# Side-chain swaps in a minibinder against a Sphingobacteriaceae response regulatory protein

Our target is a response regulatory domain-containing protein from Sphingobacteriaceae.

Target sequence: MSKRILIVEDDYDILCILTDLLNEEGYEVAGLNHTPSITESVWQHKPDLVMLDFLLPGVNGGELCRELKNNATTQPLPVIILSGYPRFIESLGDYGCDGFIAKPFNIDAVMHMVERCLSKRPVLA

Starting minibinder: RRPKLTRRELVEEVMAEIAERMAPHHAEIERVRRERGVREALRYANELFKELLKELLPEKERAQQ

Co-folded model of the target and the binder:
């Protein structure tokens, strides 16, 4: 069975690019431009991994990640945050995400990050 | 004439070009971070990235048709 990825990204071009690349790698992708409730979106789409843009209109993607990680039902779900400067985000505090993808991104780095998160092995710092 | 690029190769070229064009802005992004905070620096970088993507992706796609 193909692994399922939920992407929340407000930019249409970025969402389409990531969807196309991940589909080509054999993943099933659901793409959302926005979500009024990240937990409801997870319940509806049943993903194995979530990608969240950090800068979403009206909402902080890091806070959405924290919401998933603070909920016992969704806490095990891997979450990757997309950002232009992941190192800057780390200085804001710990959102609990499982990884960061930089923008602009390296495609091999994206695939390696996704594979690592989906392996279900804890990432040991 | 170069061979037609795959979708992956086209995206790789676009992302590399964006990185090149963003590089001169790194000092300004760091200045914004120091003076206005991390969120404003991220917003600045994100808008620059989105503008460059919007400009370069269609240009590269047309060149490969």
């Amino acid at each position: 069975m193909s692994k399922r990825i939920l992407i929340v990204e407000d930019d249409y071009d970025i969402l389409c690019i990531l969807t196309d690349l991940l589909n080509e790698e054999g993943y099933e992708v659901a793409g959302l431009n926005h979500t009024p409730s990240i937990t409801e979106s997870v319940w509806q789409h049943k993903p194995d991994l979530v990608m969240l843009d950090f800068l979403l209109p009206g909402v902080n993607g890091g806070e959405l990640c924290r919401e998933l990680k603070n909920n016992a039902t969704t806490q095990p779900l891997p979450v990757i945050i997309l950002s232009g400067y992941p190192r800057f985000i780390e200085s804001l505090g710990d959102y609990g995400c499982d990884g960061f993808i930089a923008k602009p991104f390296n495609i091999d780095a994206v695939m390696h990050m996704v594979e690592r998160c989906l392996s279900k092995r804890p990432v040991l710092a | 004439r170069r061979p037609k690029l795959t979708r992956r190769e086209l995206v790789e070229e676009v992302m590399a070009e964006i990185a090149e064009r963003m590089a001169p802005h790194h000092a300004e992004i760091e200045r914004v971070r120091r003076e206005r905070g991390v969120r404003e620096a991220l917003r600045y970088a994100n808008e620059l990235f989105k503008e460059l993507l919007k400009e370069l992706l269609p240009e590269k796609e047309r060149a490969q048709q």

All the structures and binding effects here come from computation, and none has been measured.

## Isoleucine 18 to methionine

We begin in the binder's first helix, where Ile18 rests against Pro104 in a target loop. Swap it for methionine, and predicted affinity falls. The methionine still reaches Pro104, and binder Val11 picks up target Leu21, but contacts disappear elsewhere, including the hydrogen bond from binder Asn46 to target Lys103. The longer side chain may shift how the binder sits. The starting design remains our incumbent, the best so far and the basis for the next swap.

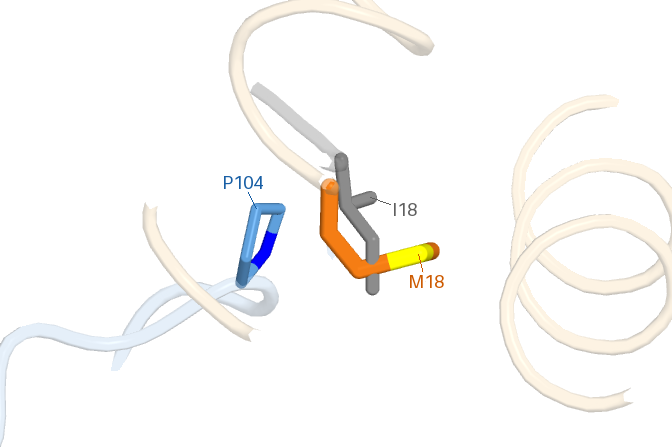
Isoleucine 18 to methionine beside target Pro104, with the old side chain in gray, the new one in orange and target residues in blue. The close-ups each come from a single predicted structure, whose polar contacts are dashed; the text counts only contacts that most of the models share.

## Phenylalanine 49 to aspartate

Over in the second helix, binder Phe49 lies against the target's Ile14, Lys103 and Pro104. With aspartate here, the design is expected to be a weaker binder. Asp49 only grazes those residues. An acid near a lysine might sound attractive, but this short, charged group probably cannot replace the ring's broad nonpolar surface. We keep the phenylalanine.

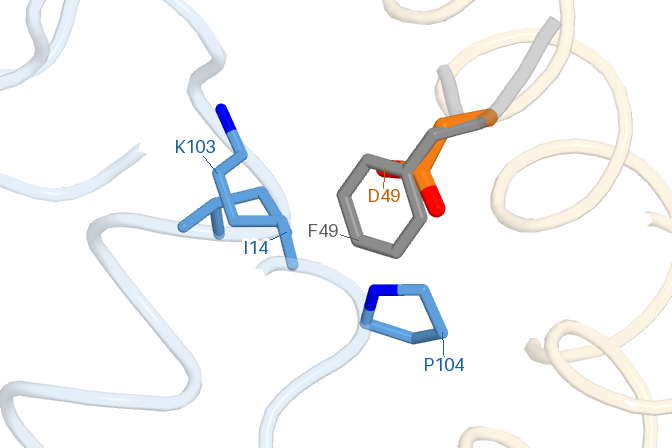
Phenylalanine 49 to aspartate, with target Ile14, Lys103 and Pro104.

## Arginine 8 to glutamate

Arg8, early in the binder's first helix, forms salt bridges with target Glu25 and Asp108 and leans on target Ile107. What happens if glutamate reverses its charge? Predicted binding is reduced. Glu8 touches the target's Leu21 and Ile107, but the bridges are gone, and its negative charge sits close to target Glu25. We have likely traded attraction for repulsion, so the arginine stays.

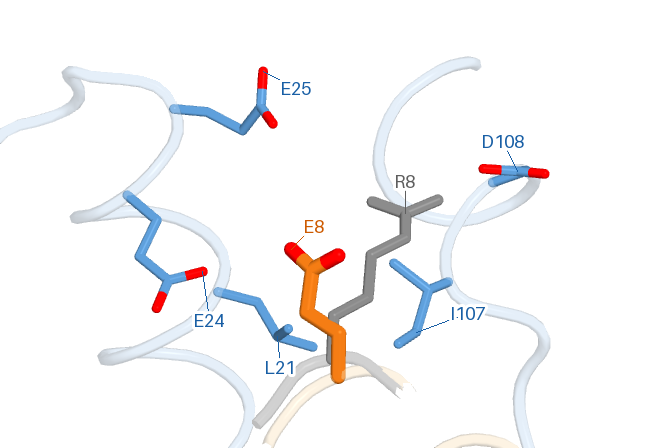
Arginine 8 to glutamate among target Leu21, Glu24, Glu25, Ile107 and Asp108.

## Isoleucine 29 to valine

Farther along that helix, binder Ile29 meets the aromatic rings of target Tyr85 and Phe88. This design shortens it by one carbon, to valine. The swap is predicted to be tolerated, with essentially no change in binding. Valine touches both rings too, which suggests that the extra carbon contributes little. With nothing gained, the incumbent keeps its isoleucine.

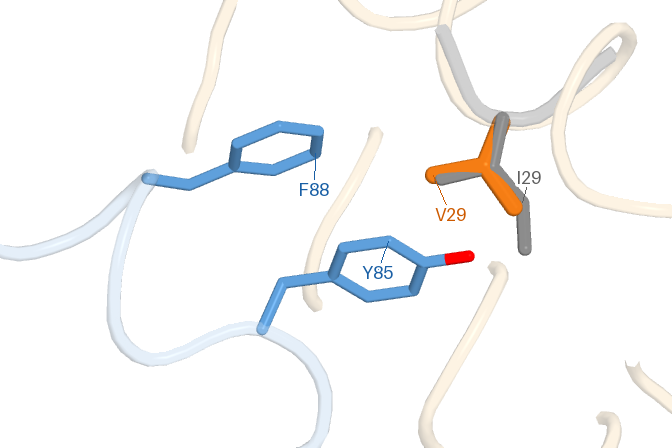
Isoleucine 29 to valine next to target Tyr85 and Phe88.

## Asparagine 46 to tyrosine

In the second helix, binder Asn46 touches target Leu55 and hydrogen-bonds to target Lys103. We put a tyrosine there, and the predicted effect is negative. Tyr46 makes new hydrogen bonds to the target's Asp10 and Asp53 and lies against Leu55 and Lys103. However, the original hydrogen bond goes, as do binder Lys50's salt bridge to target Asp10 and binder Glu30's contact with target Phe88. Fitting the ring in may cost more than its new bonds return. Asn46 stays.

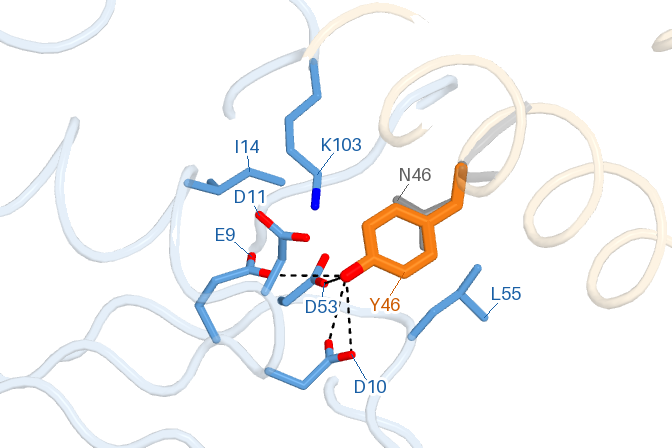
Asparagine 46 to tyrosine, with target residues including Asp10, Asp53, Leu55 and Lys103.

## Arginine 8 to tyrosine

Now tyrosine replaces binder Arg8, the partner of target Glu25, Asp108 and Ile107. Predicted affinity drops. The ring settles against target Leu21 and Ile107, but it cannot form salt bridges. Because tyrosine is neutral, repulsion is probably only part of the story with glutamate: losing the positive charge seems costly in itself. The incumbent stands.

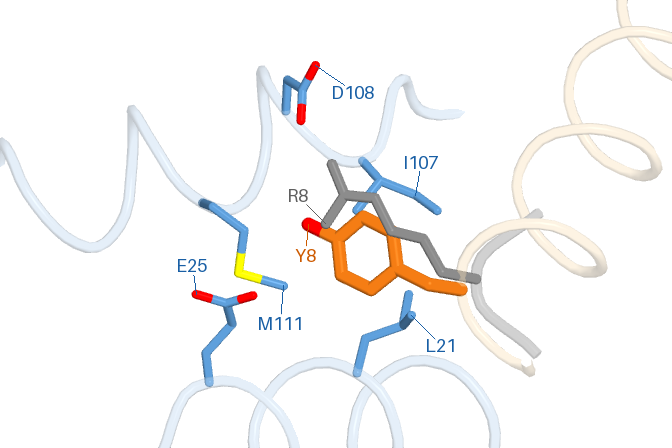
Arginine 8 to tyrosine near target Leu21, Glu25, Ile107, Asp108 and Met111.

## Methionine 15 to isoleucine

Met15 extends from the binder's first helix to Pro104 and Phe105 in a target loop. Isoleucine is similarly hydrophobic and about the same size. This swap is predicted to be severely damaging, and we leave it behind. No reliable bound arrangement emerges, so we have no new contacts to interpret. One possibility is that isoleucine, which branches right beside the backbone, lacks the reach and flexibility to follow the loop.

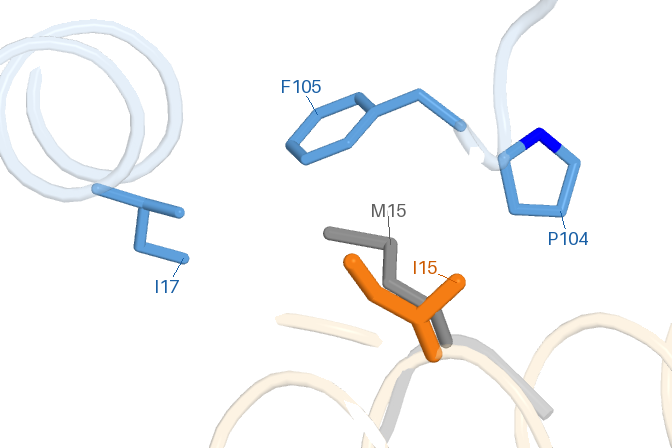
Methionine 15 to isoleucine, with target Ile17, Pro104 and Phe105.

## Arginine 8 to valine

Here we take binder Arg8, with its bridges to target Glu25 and Asp108 and its contact with target Ile107, and substitute a small nonpolar valine. The result is expected to be a far weaker binder. Its placement on the target is too uncertain to describe. Plausibly, valine gives up both the charge and the reach that let even glutamate and tyrosine touch target Leu21 and Ile107. We retain Arg8.

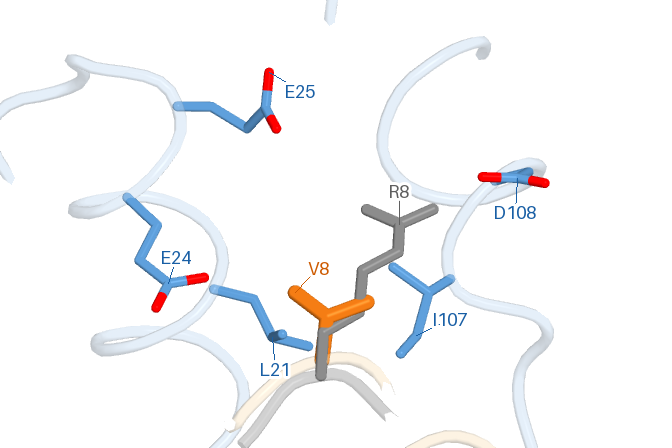
Arginine 8 to valine, shown with target Leu21, Glu24, Glu25, Ile107 and Asp108.

## Phenylalanine 49 to glutamate

Glutamate is one carbon longer than aspartate, and this design puts it where binder Phe49 meets target Ile14, Lys103 and Pro104. Predicted binding is reduced. Glu49 reaches the lysine and proline but misses target Ile14, and binder Leu53 loses its hold on that isoleucine as well. A carboxylate appears poorly suited to this largely nonpolar spot, and the incumbent is unchanged.

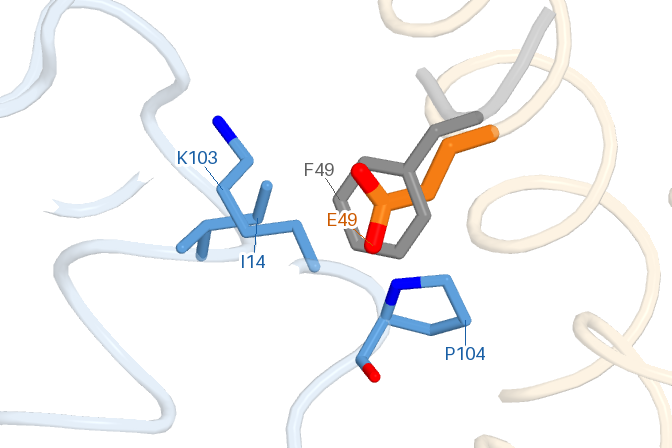
Phenylalanine 49 to glutamate beside target Ile14, Lys103 and Pro104.

## Valine 38 to phenylalanine

Near the start of the second helix, binder Val38 touches Phe88 and Leu92 on a target helix. When we enlarge it to phenylalanine, predicted affinity rises. The new ring contacts target Phe88 and Ser91, while binder Glu30 slips off Phe88. The likely benefit is a broader hydrophobic face against the target's own aromatic ring. This design becomes the incumbent, and Phe38 is carried forward.

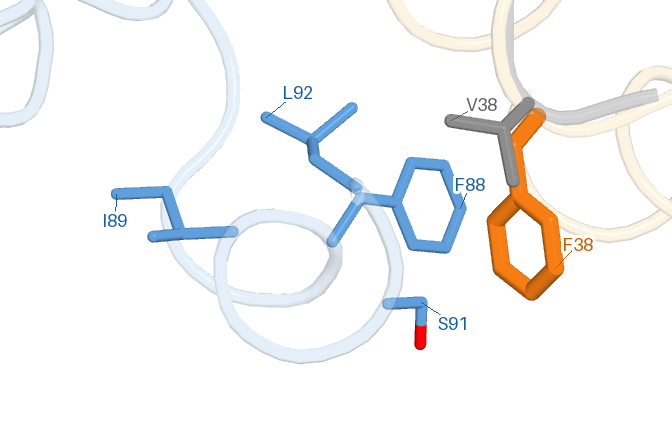
Valine 38 to phenylalanine among target Phe88, Ile89, Ser91 and Leu92.

## Leucine 57 to phenylalanine

At the other end of that helix, binder Leu57 rests on target Asp13. It too receives a phenylalanine, and the predicted effect is negative. The ring leaves Asp13 for target Ile17, and binder Arg7 draws against target Asp20. A hydrophobic partner looks like a sensible match, so these contacts do not explain the loss. We keep Leu57.

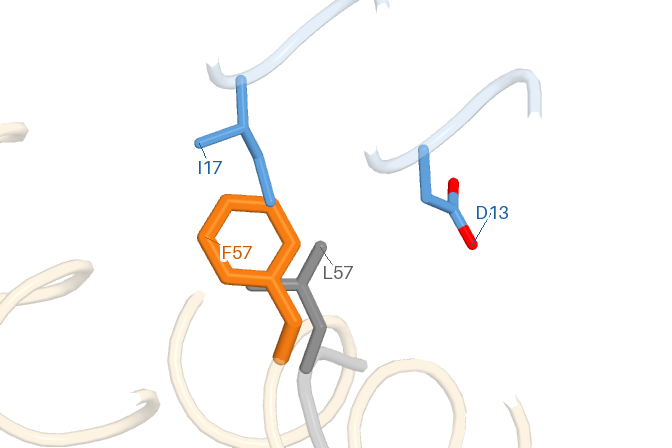
Leucine 57 to phenylalanine near target Asp13 and Ile17.

## Phenylalanine 38 to alanine

The incumbent's Phe38 lies against target Phe88 and Ser91. Cutting it back to alanine gives a design that is expected to bind more weakly. Ala38 touches target Phe88 and Leu92, just as valine does, but a methyl group offers little surface. Both smaller residues trail phenylalanine, which suggests that the area covered matters here. Phe38 stays.

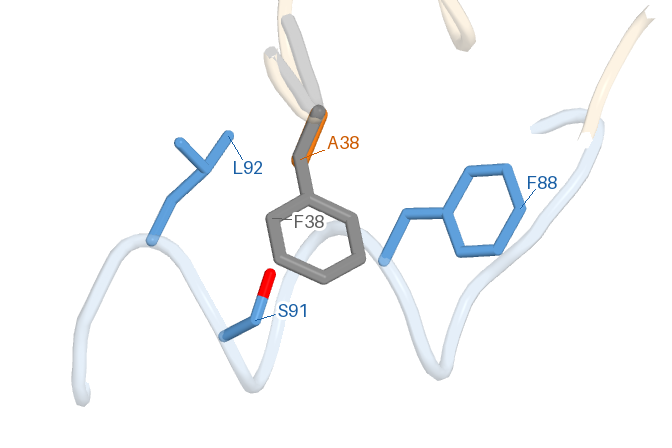
Phenylalanine 38 to alanine, with target Phe88, Ser91 and Leu92.

## Isoleucine 29 to tyrosine

Binder Ile29 sits against target Tyr85 and Phe88. Suppose we give it a ring of its own, with tyrosine. Predicted affinity falls. Tyr29 keeps both partners, but binder Phe38 loses contact with target Ser91. Since the smaller valine is tolerated, space may be limited here, with a large ring disturbing the neighboring fit. We stay with isoleucine.

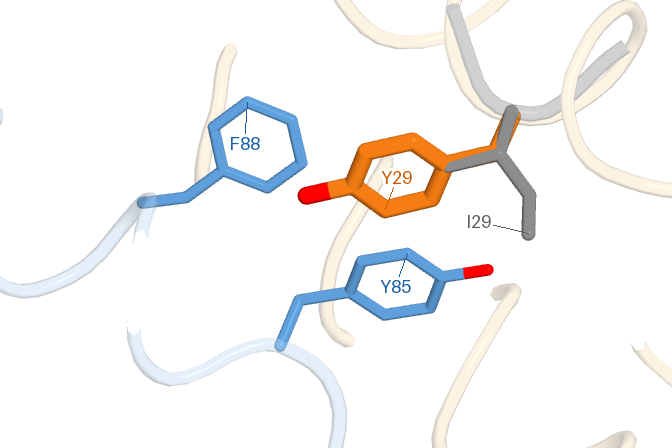
Isoleucine 29 to tyrosine beside target Tyr85 and Phe88.

## Glutamate 12 to tryptophan

In the first helix, binder Glu12 touches target Ile107 and forms no salt bridge with the target. This design replaces it with tryptophan. Predicted binding is sharply reduced. Trp12 keeps the Ile107 contact and adds target Asn106, so the contacts leave a drop this large unexplained. The bulky ring may be hard to accommodate, but that is a guess. Glu12 remains.

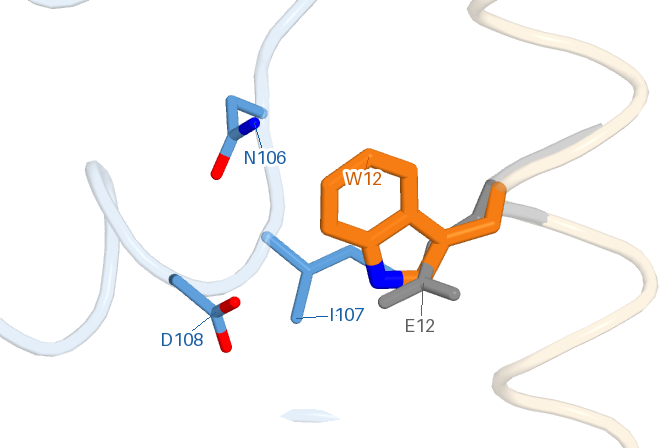
Glutamate 12 to tryptophan near target Asn106, Ile107 and Asp108.

## Phenylalanine 49 to leucine

Leucine offers a nonpolar alternative to binder Phe49, which spans target Ile14, Lys103 and Pro104. The swap is predicted to be damaging. Leu49 holds on to the lysine and proline but falls short of target Ile14, and binder Leu53 parts from target Ile17. Taken with the two acids, this suggests that the site needs the ring's size and shape as well as its hydrophobicity. Phe49 keeps its place.

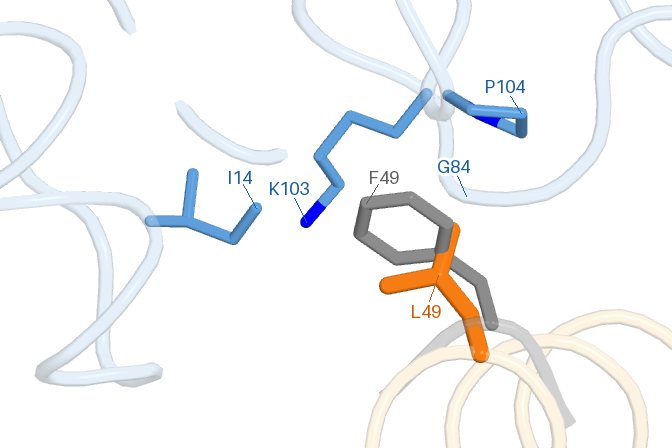
Phenylalanine 49 to leucine, with target Ile14, Gly84, Lys103 and Pro104.

## Arginine 33 to alanine

Late in the first helix, binder Arg33 leans on target Phe88. We trim it to alanine, and the design is expected to be a stronger binder. Ala33 still touches Phe88. Meanwhile, one helical turn away, binder Glu30 forms a salt bridge with target Arg87 and regains its contact with Phe88. Removing a long, positive neighbor may free that glutamate to pair across the interface. Ala33 joins Phe38 in the new incumbent.

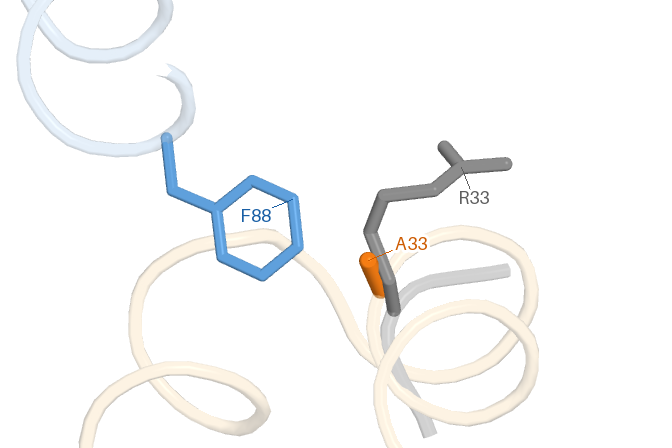
Arginine 33 to alanine next to target Phe88.

## Methionine 15 to phenylalanine

We return to binder Met15, against target Pro104 and Phe105, and install phenylalanine. The predicted effect is negative, though milder than with isoleucine. Phe15 retains both partners and adds target Ile17, so lost contacts cannot account for the result. Perhaps a rigid ring has enough reach but conforms to the loop less comfortably than a flexible chain. We keep methionine.

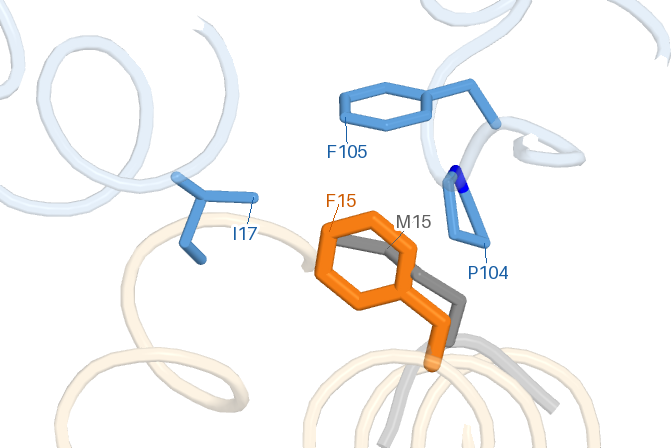
Methionine 15 to phenylalanine among target Ile17, Pro104 and Phe105.

## Lysine 50 to leucine

Lys50, in the binder's second helix, forms a salt bridge with target Asp10 and touches target Asp11. Leucine takes away its charge. Predicted binding is improved. Leu50 lies against target Asp11 and Ile14, and binder Lys54 now makes salt bridges with target Asp11 and Asp13. The Asp10 bridge is gone, and binder Leu53 loses target Asp13 and Ile17, but the exchange apparently pays: leucine covers a hydrophobic residue while another lysine serves the acidic patch. This design takes over as incumbent.

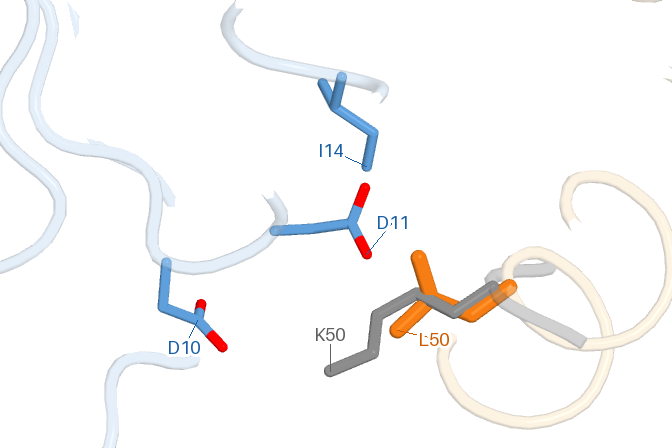
Lysine 50 to leucine, with target Asp10, Asp11 and Ile14.

## Methionine 15 to valine

This design puts valine where binder Met15 meets target Pro104 and Phe105. Predicted affinity falls steeply. Val15 scarcely reaches either residue, and binder Glu12 ends up near the like charge of target Asp108. Valine and isoleucine both branch beside the backbone and both fare very poorly, supporting the idea that this position needs reach. The incumbent keeps Met15.

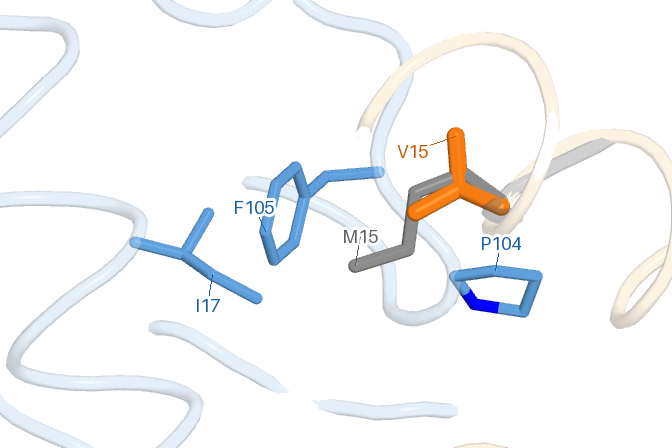
Methionine 15 to valine near target Ile17, Pro104 and Phe105.

## Arginine 33 to alanine, valine 38 to phenylalanine and lysine 50 to leucine together

The best design overall carries these three swaps. It is expected to be a far stronger binder than the starting design, and its interface is modelled with confidence.

Final sequence: RRPKLTRRELVEEVMAEIAERMAPHHAEIERVARERGFREALRYANELFLELLKELLPEKERAQQ

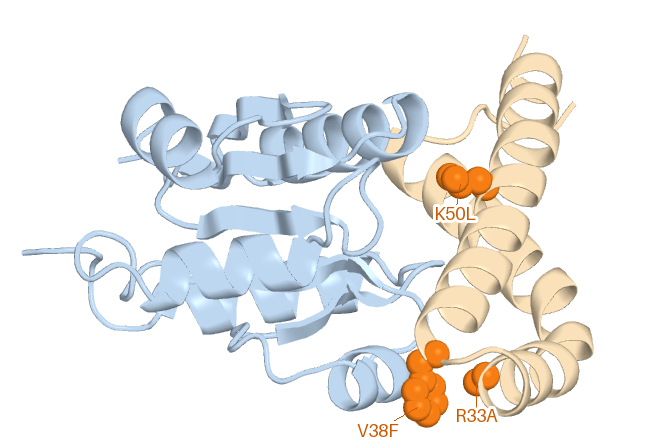
The whole final complex, with the target in pale blue, the binder in pale orange and the side chains that differ from the start as orange spheres.

So what does this target want? On the binder's first helix, the predictions favor arginine at position 8, long and positive enough to pair with target Glu25 and Asp108, and a flexible methionine at 15 against target Pro104 and Phe105. On the second helix, they favor phenylalanine at 49, stretching from target Ile14 to Lys103 and Pro104. Every replacement tried at these positions lowers predicted affinity.

Around target Tyr85 and Phe88, the predictions favor a mixture of sizes on the binder: an aromatic ring at 38, a compact isoleucine or valine at 29, and a small residue at 33, alongside a Glu30 that pairs with target Arg87. Near target Ile14, they favor leucine at binder position 50, with binder Lys54 meeting the target's Asp11 and Asp13.

As for what to avoid in the binder, the largest predicted losses come from valine at 8, valine or isoleucine at 15, and tryptophan at 12. The predictions also disfavor acids at 8 and 49, leucine at 49, methionine at 18, and the aromatic rings tried at 8, 15, 29, 46 and 57. Several of those rings gain a partner and still lower predicted affinity, so judge a side chain by how it fits and by what it lets its neighbors do.